User: The target is the bacterial DNA mismatch repair protein MutS.

Target sequence: MTQNLTPAMQQYVDIKRQHPDCILFFRIGDFYETFWEDAKICSKVLDLVLTSKNKDSASPIPLAGIPYHSADKYIPKLVHHGYKVAIAEQTTDPMPGKIVERKVTQIVTPGTYIQESKKSFTYMMALSFEPHRD

Starting binder sequence: SDLDDQLYQLLWRYAKADEEEKSASGEERAALKKEKAVLRKEMIEVVAKIFGRPFSDKIFDKALSKAIESGLFRDLTNVLRAN

A model of the two together, with the target as the first chain:
């Protein structure tokens, strides 16, 4: 039985399979989108509206998203809750009739975020919610 | 801000409905048009709060069309700010 996924959704599934332990931020135009369980987590943690694709189907796809330029506001919230975030960017320009290719260009983890931002603050947050090795 | 985040979510939902409408027909197309109309009304209200004044339908629709075409949130507010 074949799933009736669009090419973009098939790319998401393929990339997510390579990063099963990350929330996958999937670039679509000027937005990062999340699907299925990732969307439910993001909706809860980030207080985002949870919507769906294929609403009339037997298997609607949960969906939540943010503008890509707001990622610096939202990714730290996920990291502070102990999630890893994989960011898939578009590697080709959008063109009519062509599939936009995407690749993971960054993975943000509690350890990586600690190094890039404020190590002592993020370290204390990680110990409070979910123990991590430093 | 909270209002900016609300506008982001409304615009994004509008864009998703707009994309699905392009290949929809019948009742699905009608439902998507109704959803877009509700989202548009909500966006007008949020934009009025952000700018402290209302905008005409003509000006708002010009800004919305620009943002949908470009996929950039700032095009909505840039067009509104210019008018």
């Amino acid at each position: 039985m074949t799933q009736n996924l669009t090419p973009a959704m098939q790319q998401y599934v393929d990339i997510k399979r390579q990063h099963p332990d990350c929330i996958l931020f999937f670039r679509i135009g000027d937005f990062y989108e999340t699907f299925w369980e990732d969307a439910k987590i993001c909706s809860k943690v980030l207080d985002l509206v949870l919507t769906s694709k294929n609403k009339d189907s037997a298997s609607p796809i949960p969906l939540a998203g943010i503008p890509y330029h707001s990622a610096d506001k939202y990714i730290p919230k996920l990291v502070h809750h102990g999630y890893k975030v994989a960011i898939a960017e578009q590697t080709t320009d959008p063109m009519p009739g062509k599939i936009v290719e995407r690749k993971v260009t960054q993975i943000v983890t509690p350890g990586t975020y600690i190094q890039e931002s404020k190590k002592s603050f993020t370290y204390m947050m990680a110990l409070s919610f979910e123990p991590h090795r430093d | 801000s909270d209002l900016d985040d609300q506008l982001y979510q409304l615009l994004w939902r509008y864009a998703k409905a707009d994309e699905e409408e392009k290949s929809a027909s019948g009742e699905e197309r009608a439902a998507l048009k109704k959803e877009k109309a509700v989202l548009r009304k909500e966006m007008i209200e949020v934009v009025a709060k952000i700018f402290g004044r209302p905008f005409s339908d003509k000006i708002f629709d010009k800004a919305l069309s620009k943002a949908i075409e470009s996929g950039l949130f700032r095009d909505l507010t840039n067009v509104l700010r210019a008018n």

Expert: All the structures and binding outcomes here are computational predictions, and none has been measured.

User: Does Y8L+E20A+E35M+L72F improve affinity? In binder helix 1, Y8 rests on target P67 and H69, and E20 grazes K53 and N54. E35 in helix 2 forms a salt bridge with target K55, and loop residue L72 brushes target D30.

Expert: No, predicted affinity drops sharply, and no reliable pose emerges. Losing an aromatic ring and two acids near target lysines may be responsible, but the effects can't be separated.

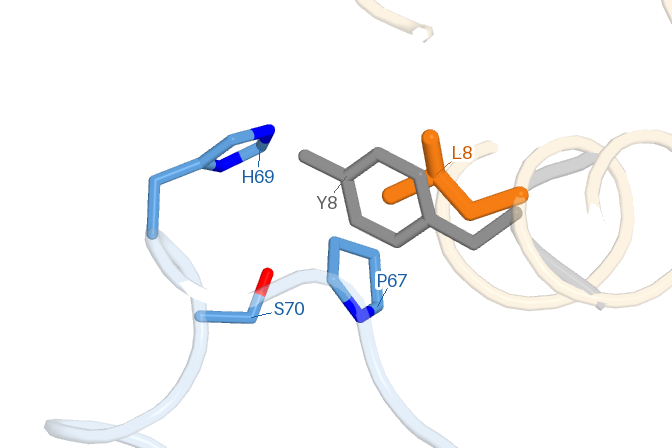
Y8L, overlaid on the earlier pose near target P67, H69 and S70, with the old side chain gray, the new one orange and target residues blue. These views use one predicted model apiece and draw its polar contacts as dashes; some don't hold up in repeat predictions, and the text doesn't count them.

User: Is binding enhanced by Q9F+E28M+E35V? Binder Q9 in helix 1 hydrogen-bonds to the target's G65 backbone. In helix 2, E28 lies against the similarly charged target D56, and E35 pairs with K55.

Expert: No, predicted binding is diminished, and the binder's placement is uncertain. Losing the hydrogen bond and salt bridge may outweigh any relief of charge repulsion.

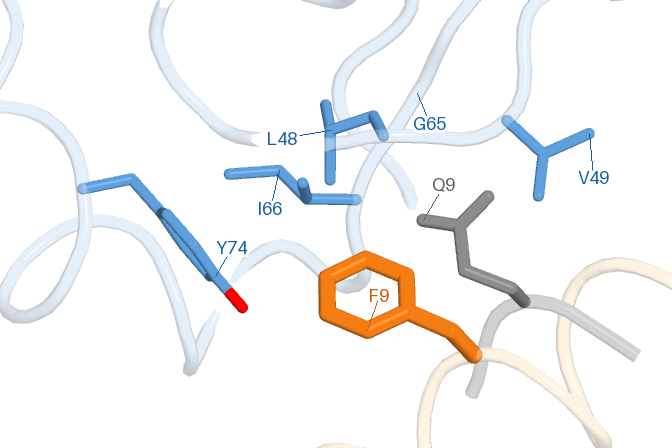
Q9F with target L48, V49, G65, I66 and Y74.

User: What happens to affinity with D5L+R13F+E20P+E28K? In binder helix 1, D5 forms a salt bridge with target K73 and a hydrogen bond with Y74, R13 rests on V49, and E20 skims K53 and N54. Binder E28 adjoins target D56.

Expert: Predicted affinity falls steeply, with no dependable pose. Leucine cannot make D5's polar contacts, and proline may distort helix 1, so either could contribute.

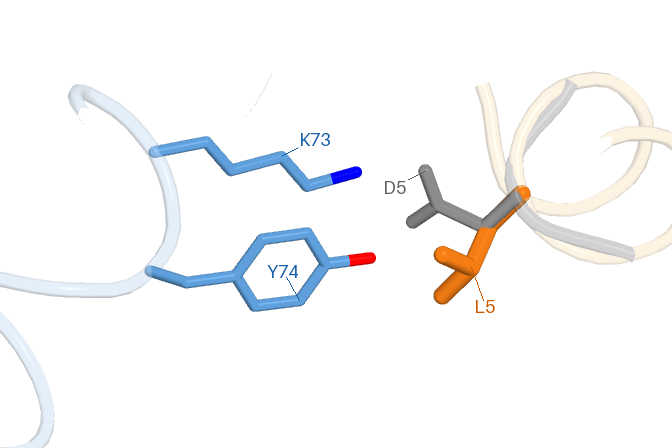
D5L, overlaid on the earlier pose, with target K73 and Y74.

User: How would E20A+E28W+E35K change the interaction? These binder glutamates sit by target K53 and N54, D56, and K55, respectively.

Expert: It would weaken it greatly in the prediction, leaving no trustworthy pose. Removing three acids and adding a lysine probably suits this lysine-bearing stretch of the target poorly.

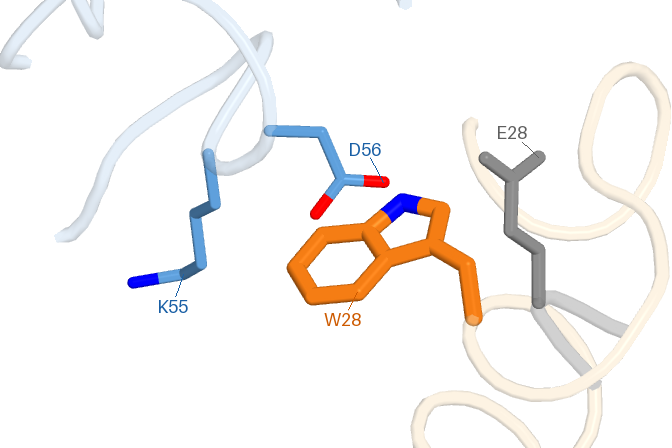
E28W with target K55 and D56.

User: Can you tell me whether Y8H+E35D+L72Y improves affinity? Binder Y8 covers target P67 and H69, E35 pairs with K55, and L72 just reaches D30.

Expert: No, predicted affinity drops. Binder H8 keeps P67 but loses H69, and D35 has no stable contact, probably because both are shorter. Binder Y72 settles against target D30, and the binder's F73 backbone hydrogen-bonds to it, but these gains apparently don't compensate.

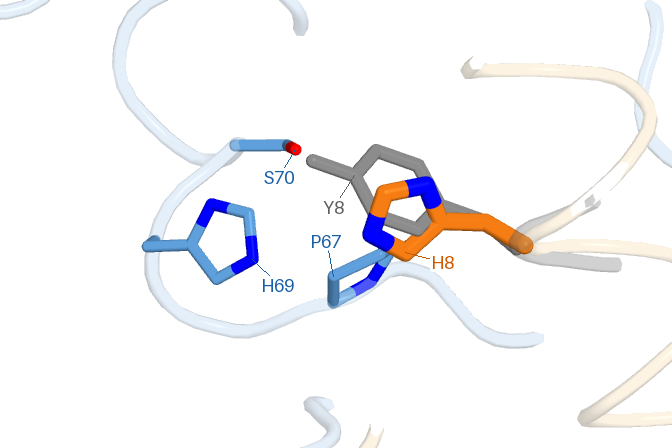
Y8H with target P67, H69 and S70.

User: Is binding enhanced by L72R alone? That binder loop leucine makes only glancing contact with target D30.

Expert: Yes, predicted binding is enhanced, and this variant becomes the baseline. Binder R72 also only grazes D30, so its contacts don't explain the gain. A positive charge near that acid is a plausible reason.

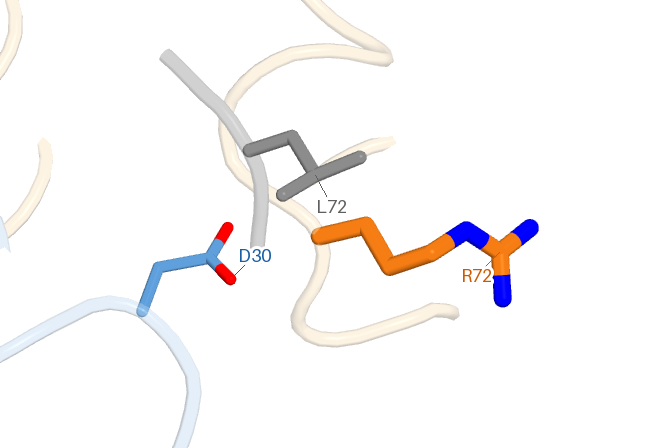
L72R with target D30.

User: What happens to affinity with E20D+E28L+F73A+T77L? Binder E20 now rests on target K53 and hydrogen-bonds to the N54 backbone, while E28 adjoins D56. In binder helix 4, F73 touches target F31 and hydrogen-bonds through its backbone to D30, and T77 has no stable contact.

Expert: Predicted affinity falls. Binder D20 trades its predecessor's contacts for a salt bridge with target K55, which L28 also touches. Binder A73 keeps both contacts, L77 makes none, and binder R74 gains a salt bridge with target D30. Aspartate's shorter reach at position 20 may be the cost, though it isn't isolated.

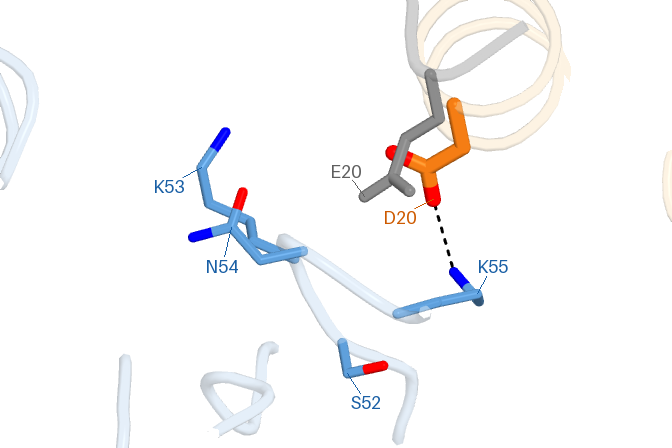
E20D with target S52, K53, N54 and K55.

User: How would D4I+R13Q+V38A+F73A change the interaction? Binder D4 in helix 1 and V38 in helix 2 have no lasting target contact. R13 rests on target V49, and F73 meets D30 and F31.

Expert: It would strengthen it, by prediction, making this the baseline. Binder I4 brushes target H69, Q13 and A73 keep the old contacts, and A38 makes none. Binder Q9 moves from the target's G65 backbone to P67 and a hydrogen bond with Y74, while E28 stops pressing on D56. A slightly better seating may explain the gain, but no single mutation can take the credit.

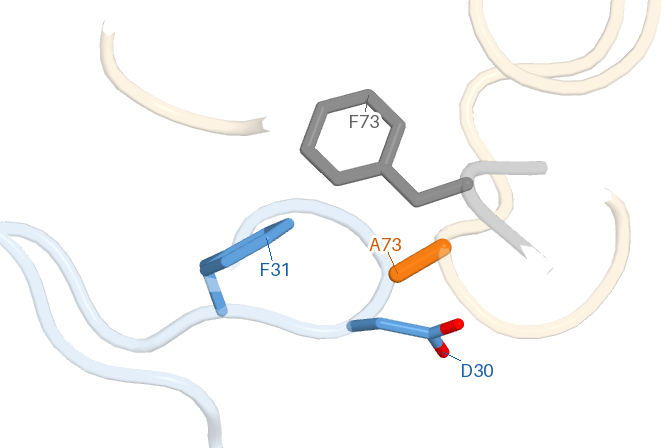
F73A with target D30 and F31.

User: Does D5E+Y8D+L32A+G71E improve affinity? Binder D5 bonds with target S70, K73 and Y74, and Y8 lies against F31, P67 and H69. L32 in helix 2 grazes target K55, and loop residue G71 skims G29 and D30.

Expert: No, predicted affinity drops sharply. Binder E5 keeps K73 and Y74 but loses S70. D8 touches P67 and hydrogen-bonds to H69 but loses F31, A32 loses K55, and E71 makes a backbone hydrogen bond with D30. Elsewhere, binder D2 loses a salt bridge with target K73, Q9 returns to G65, and E20 approaches the like-charged D56. Putting a small acid where a ring covers nonpolar surface is one likely cost.

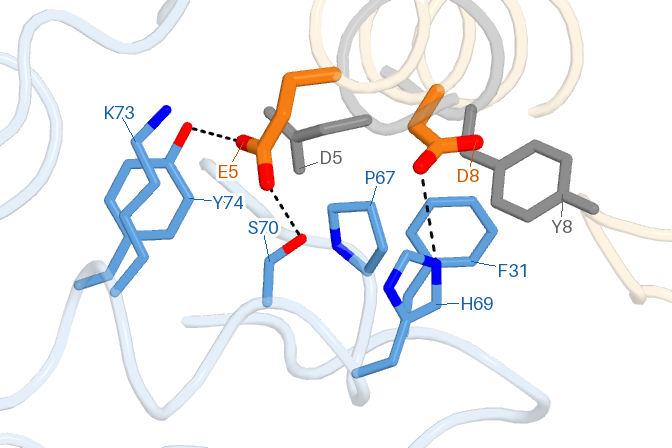
D5E and Y8D with target F31, P67, H69, S70, K73 and Y74.

User: Is binding enhanced by D5W+Q9W+E20D? Binder D5 holds target S70, K73 and Y74, and Q9 contacts P67 and Y74. E20 lies along target K53 and K55, hydrogen-bonding to the N54 and K55 backbone.

Expert: No, predicted binding is greatly diminished, and the pose changes. Binder W5 lands on target P67, H69 and L127, while D20 only skims K53. W9 takes target F31, E33, L63, A64 and G65, the patch binder W12 occupies in the starting design. The large rings seem to pull helix 1 out of register.

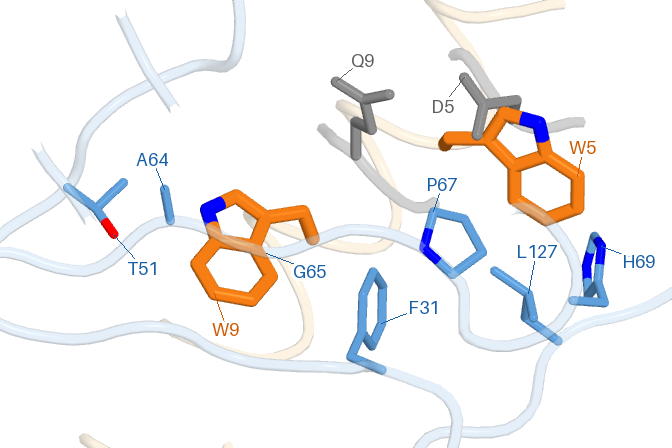
Q9W and D5W with target F31, T51, A64, G65, P67, H69 and L127.

User: What happens to affinity with E28L+E45P+S70T? Binder E28 remains near the acidic target D56. Binder E45 in helix 2 and S70 in helix 3 make no stable target contact.

Expert: Predicted affinity rises, and this becomes the baseline. Binder L28 nestles against target K55 and D56, and L32 now rests on K55, while P45 and T70 stay out of contact. Replacing a repelled acid with nonpolar packing plausibly helps. However, E28L isn't isolated, and it also appears in the weaker variant with E20D.

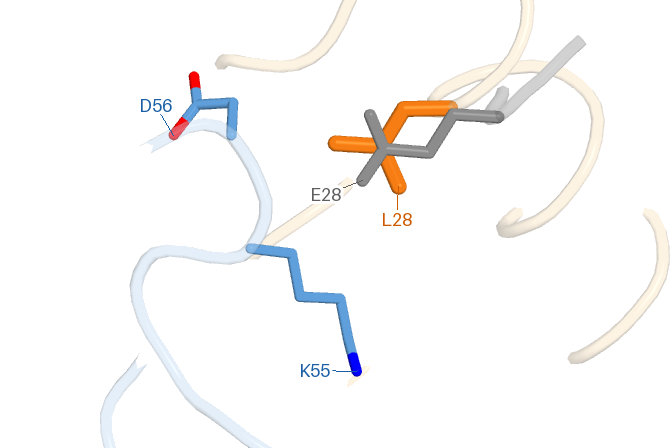
E28L with target K55 and D56.

User: How would R72K change the interaction? The binder's loop arginine lightly touches target D30.

Expert: It likely wouldn't change it, as predicted binding is about the same, and the baseline keeps R72. Lysine grazes D30 too, which suggests that positive charge matters here more than exact shape.

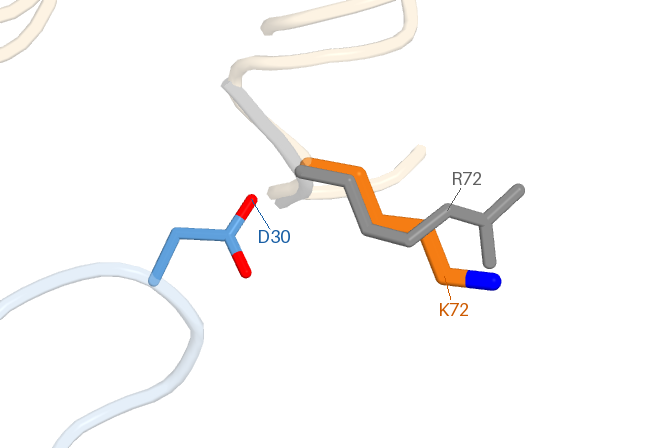
R72K with target D30.

User: Can you tell me whether I4T+D5T+K16Y improves affinity? In binder helix 1, I4 brushes target H69, D5 bonds with S70, K73 and Y74, and K16 forms a salt bridge with E33 while resting on L63.

Expert: No, predicted affinity drops steeply, and no convincing pose remains. Neutral residues at binder positions 5 and 16 rule out two salt bridges at once, which probably loosens the helix.

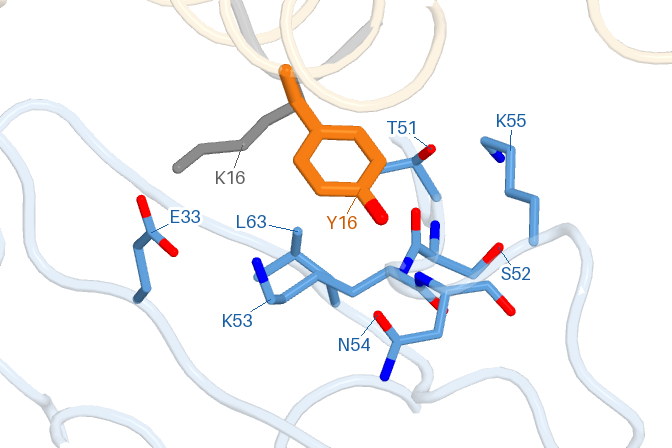
K16Y, overlaid on the earlier pose, with target E33, T51, S52, K53, N54, K55 and L63.

User: Is binding enhanced by Q9Y+E35K+R74K? Binder Q9 rests on target P67, E35 now has no stable contact, and binder R74 pairs with target D30.

Expert: No, predicted binding is much diminished, and the pose is unresolved. Tyrosine may crowd binder position 9, and K35 may repel target K55, but their shares and that of R74K are unclear.

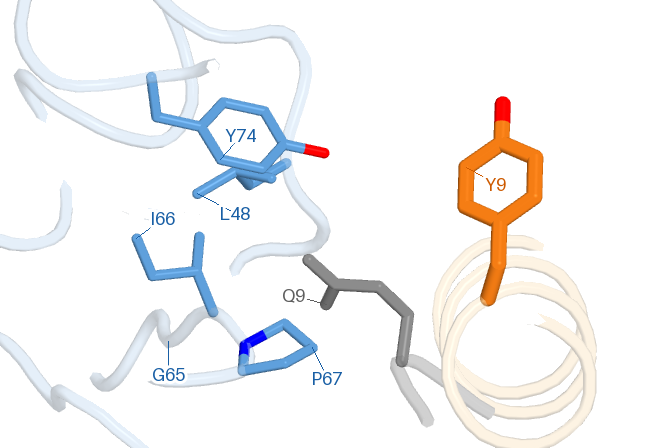
Q9Y with target L48, G65, I66, P67 and Y74.

User: What happens to affinity with D5W alone? Binder D5 hydrogen-bonds to target S70 and Y74 and forms a salt bridge with K73.

Expert: Predicted affinity falls sharply. Binder W5 leans on target S70 and K73 without any of those bonds, and Q9 slips from P67 to the G65 backbone. This polar site appears to need a small acid, and bulk is no substitute.

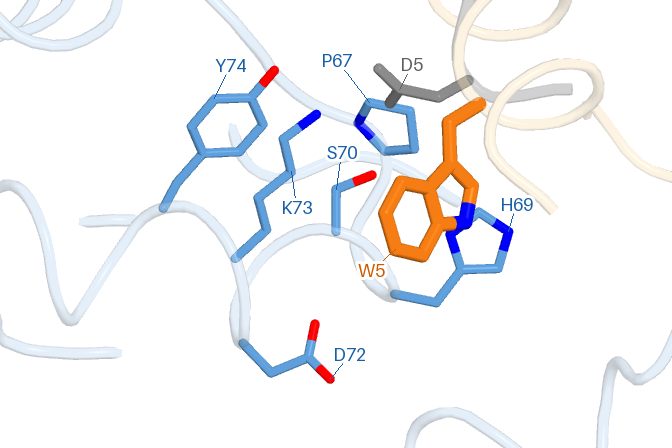
D5W with target P67, H69, S70, D72, K73 and Y74.

User: How would E20R change the interaction? Binder E20 lies against target K53 and K55 and hydrogen-bonds to the N54 and K55 backbone.

Expert: It would weaken it greatly in the prediction, with no credible pose. Arginine puts positive charge beside two lysines and cannot accept backbone hydrogen bonds as glutamate can. The weaker variants with alanine, proline or aspartate here are consistent with a need for both charge and reach.

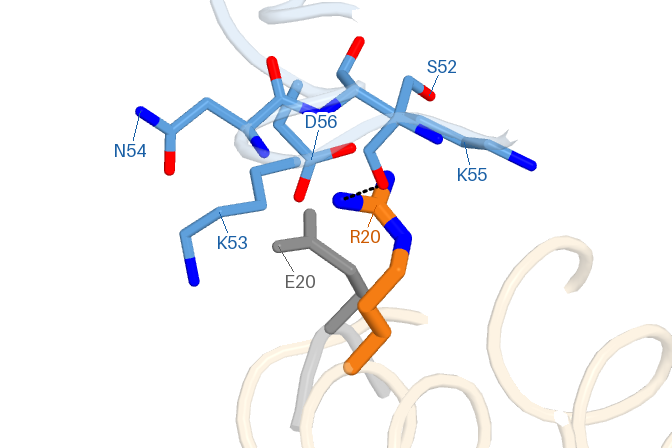
E20R with target S52, K53, N54, K55 and D56.

User: Which design comes out best overall?

Expert: The baseline carrying D4I+R13Q+E28L+V38A+E45P+S70T+L72R+F73A. It has a confidently modelled interface and is predicted to bind far better than the start.

Its sequence: SDLIDQLYQLLWQYAKADEEEKSASGELRAALKKEKAALRKEMIPVVAKIFGRPFSDKIFDKALSKAIETGRARDLTNVLRAN

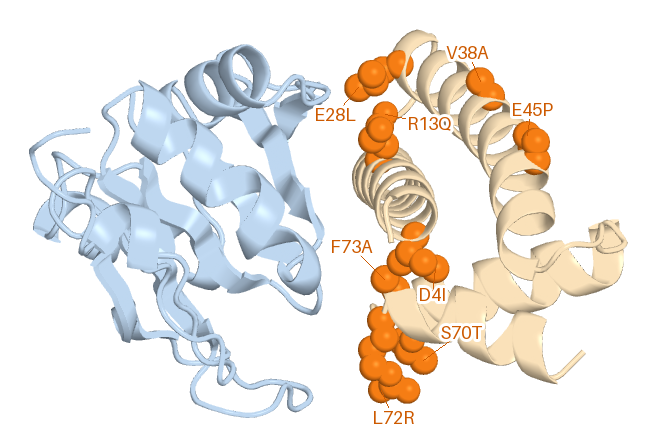
The whole final complex, with the target pale blue, the binder pale orange and side chains that differ from the start as orange spheres.

User: What does this target want from a binder?

Expert: The predictions favor keeping binder helix 1 as the main contact surface. At one end, D5 bonds with target S70, K73 and Y74, and D2 also pairs with K73. At the other, E20 reaches the target's K53 to K55 stretch. Single mutations support both D5 and E20.

Between them, the models favor an aromatic Y8 over target F31, P67 and H69, a modest-sized Q9 by P67, and a positive K16 by E33, though that evidence comes from combined mutations. Binder W12 contacts target F31, E33, T51, L63, A64 and G65 and looks central, but no variant tests it.

At the edges, the predictions favor binder leucines 28 and 32 against target K55, and positive residues at binder positions 72 and 74 near target D30. Alanine suffices at binder position 73, whose hydrogen bond comes from the backbone.

They disfavor tryptophan at binder position 5 and positive charge at 20. Less certainly, they also disfavor aromatics at 9, smaller residues at 8, tyrosine at 16 and lysine at 35.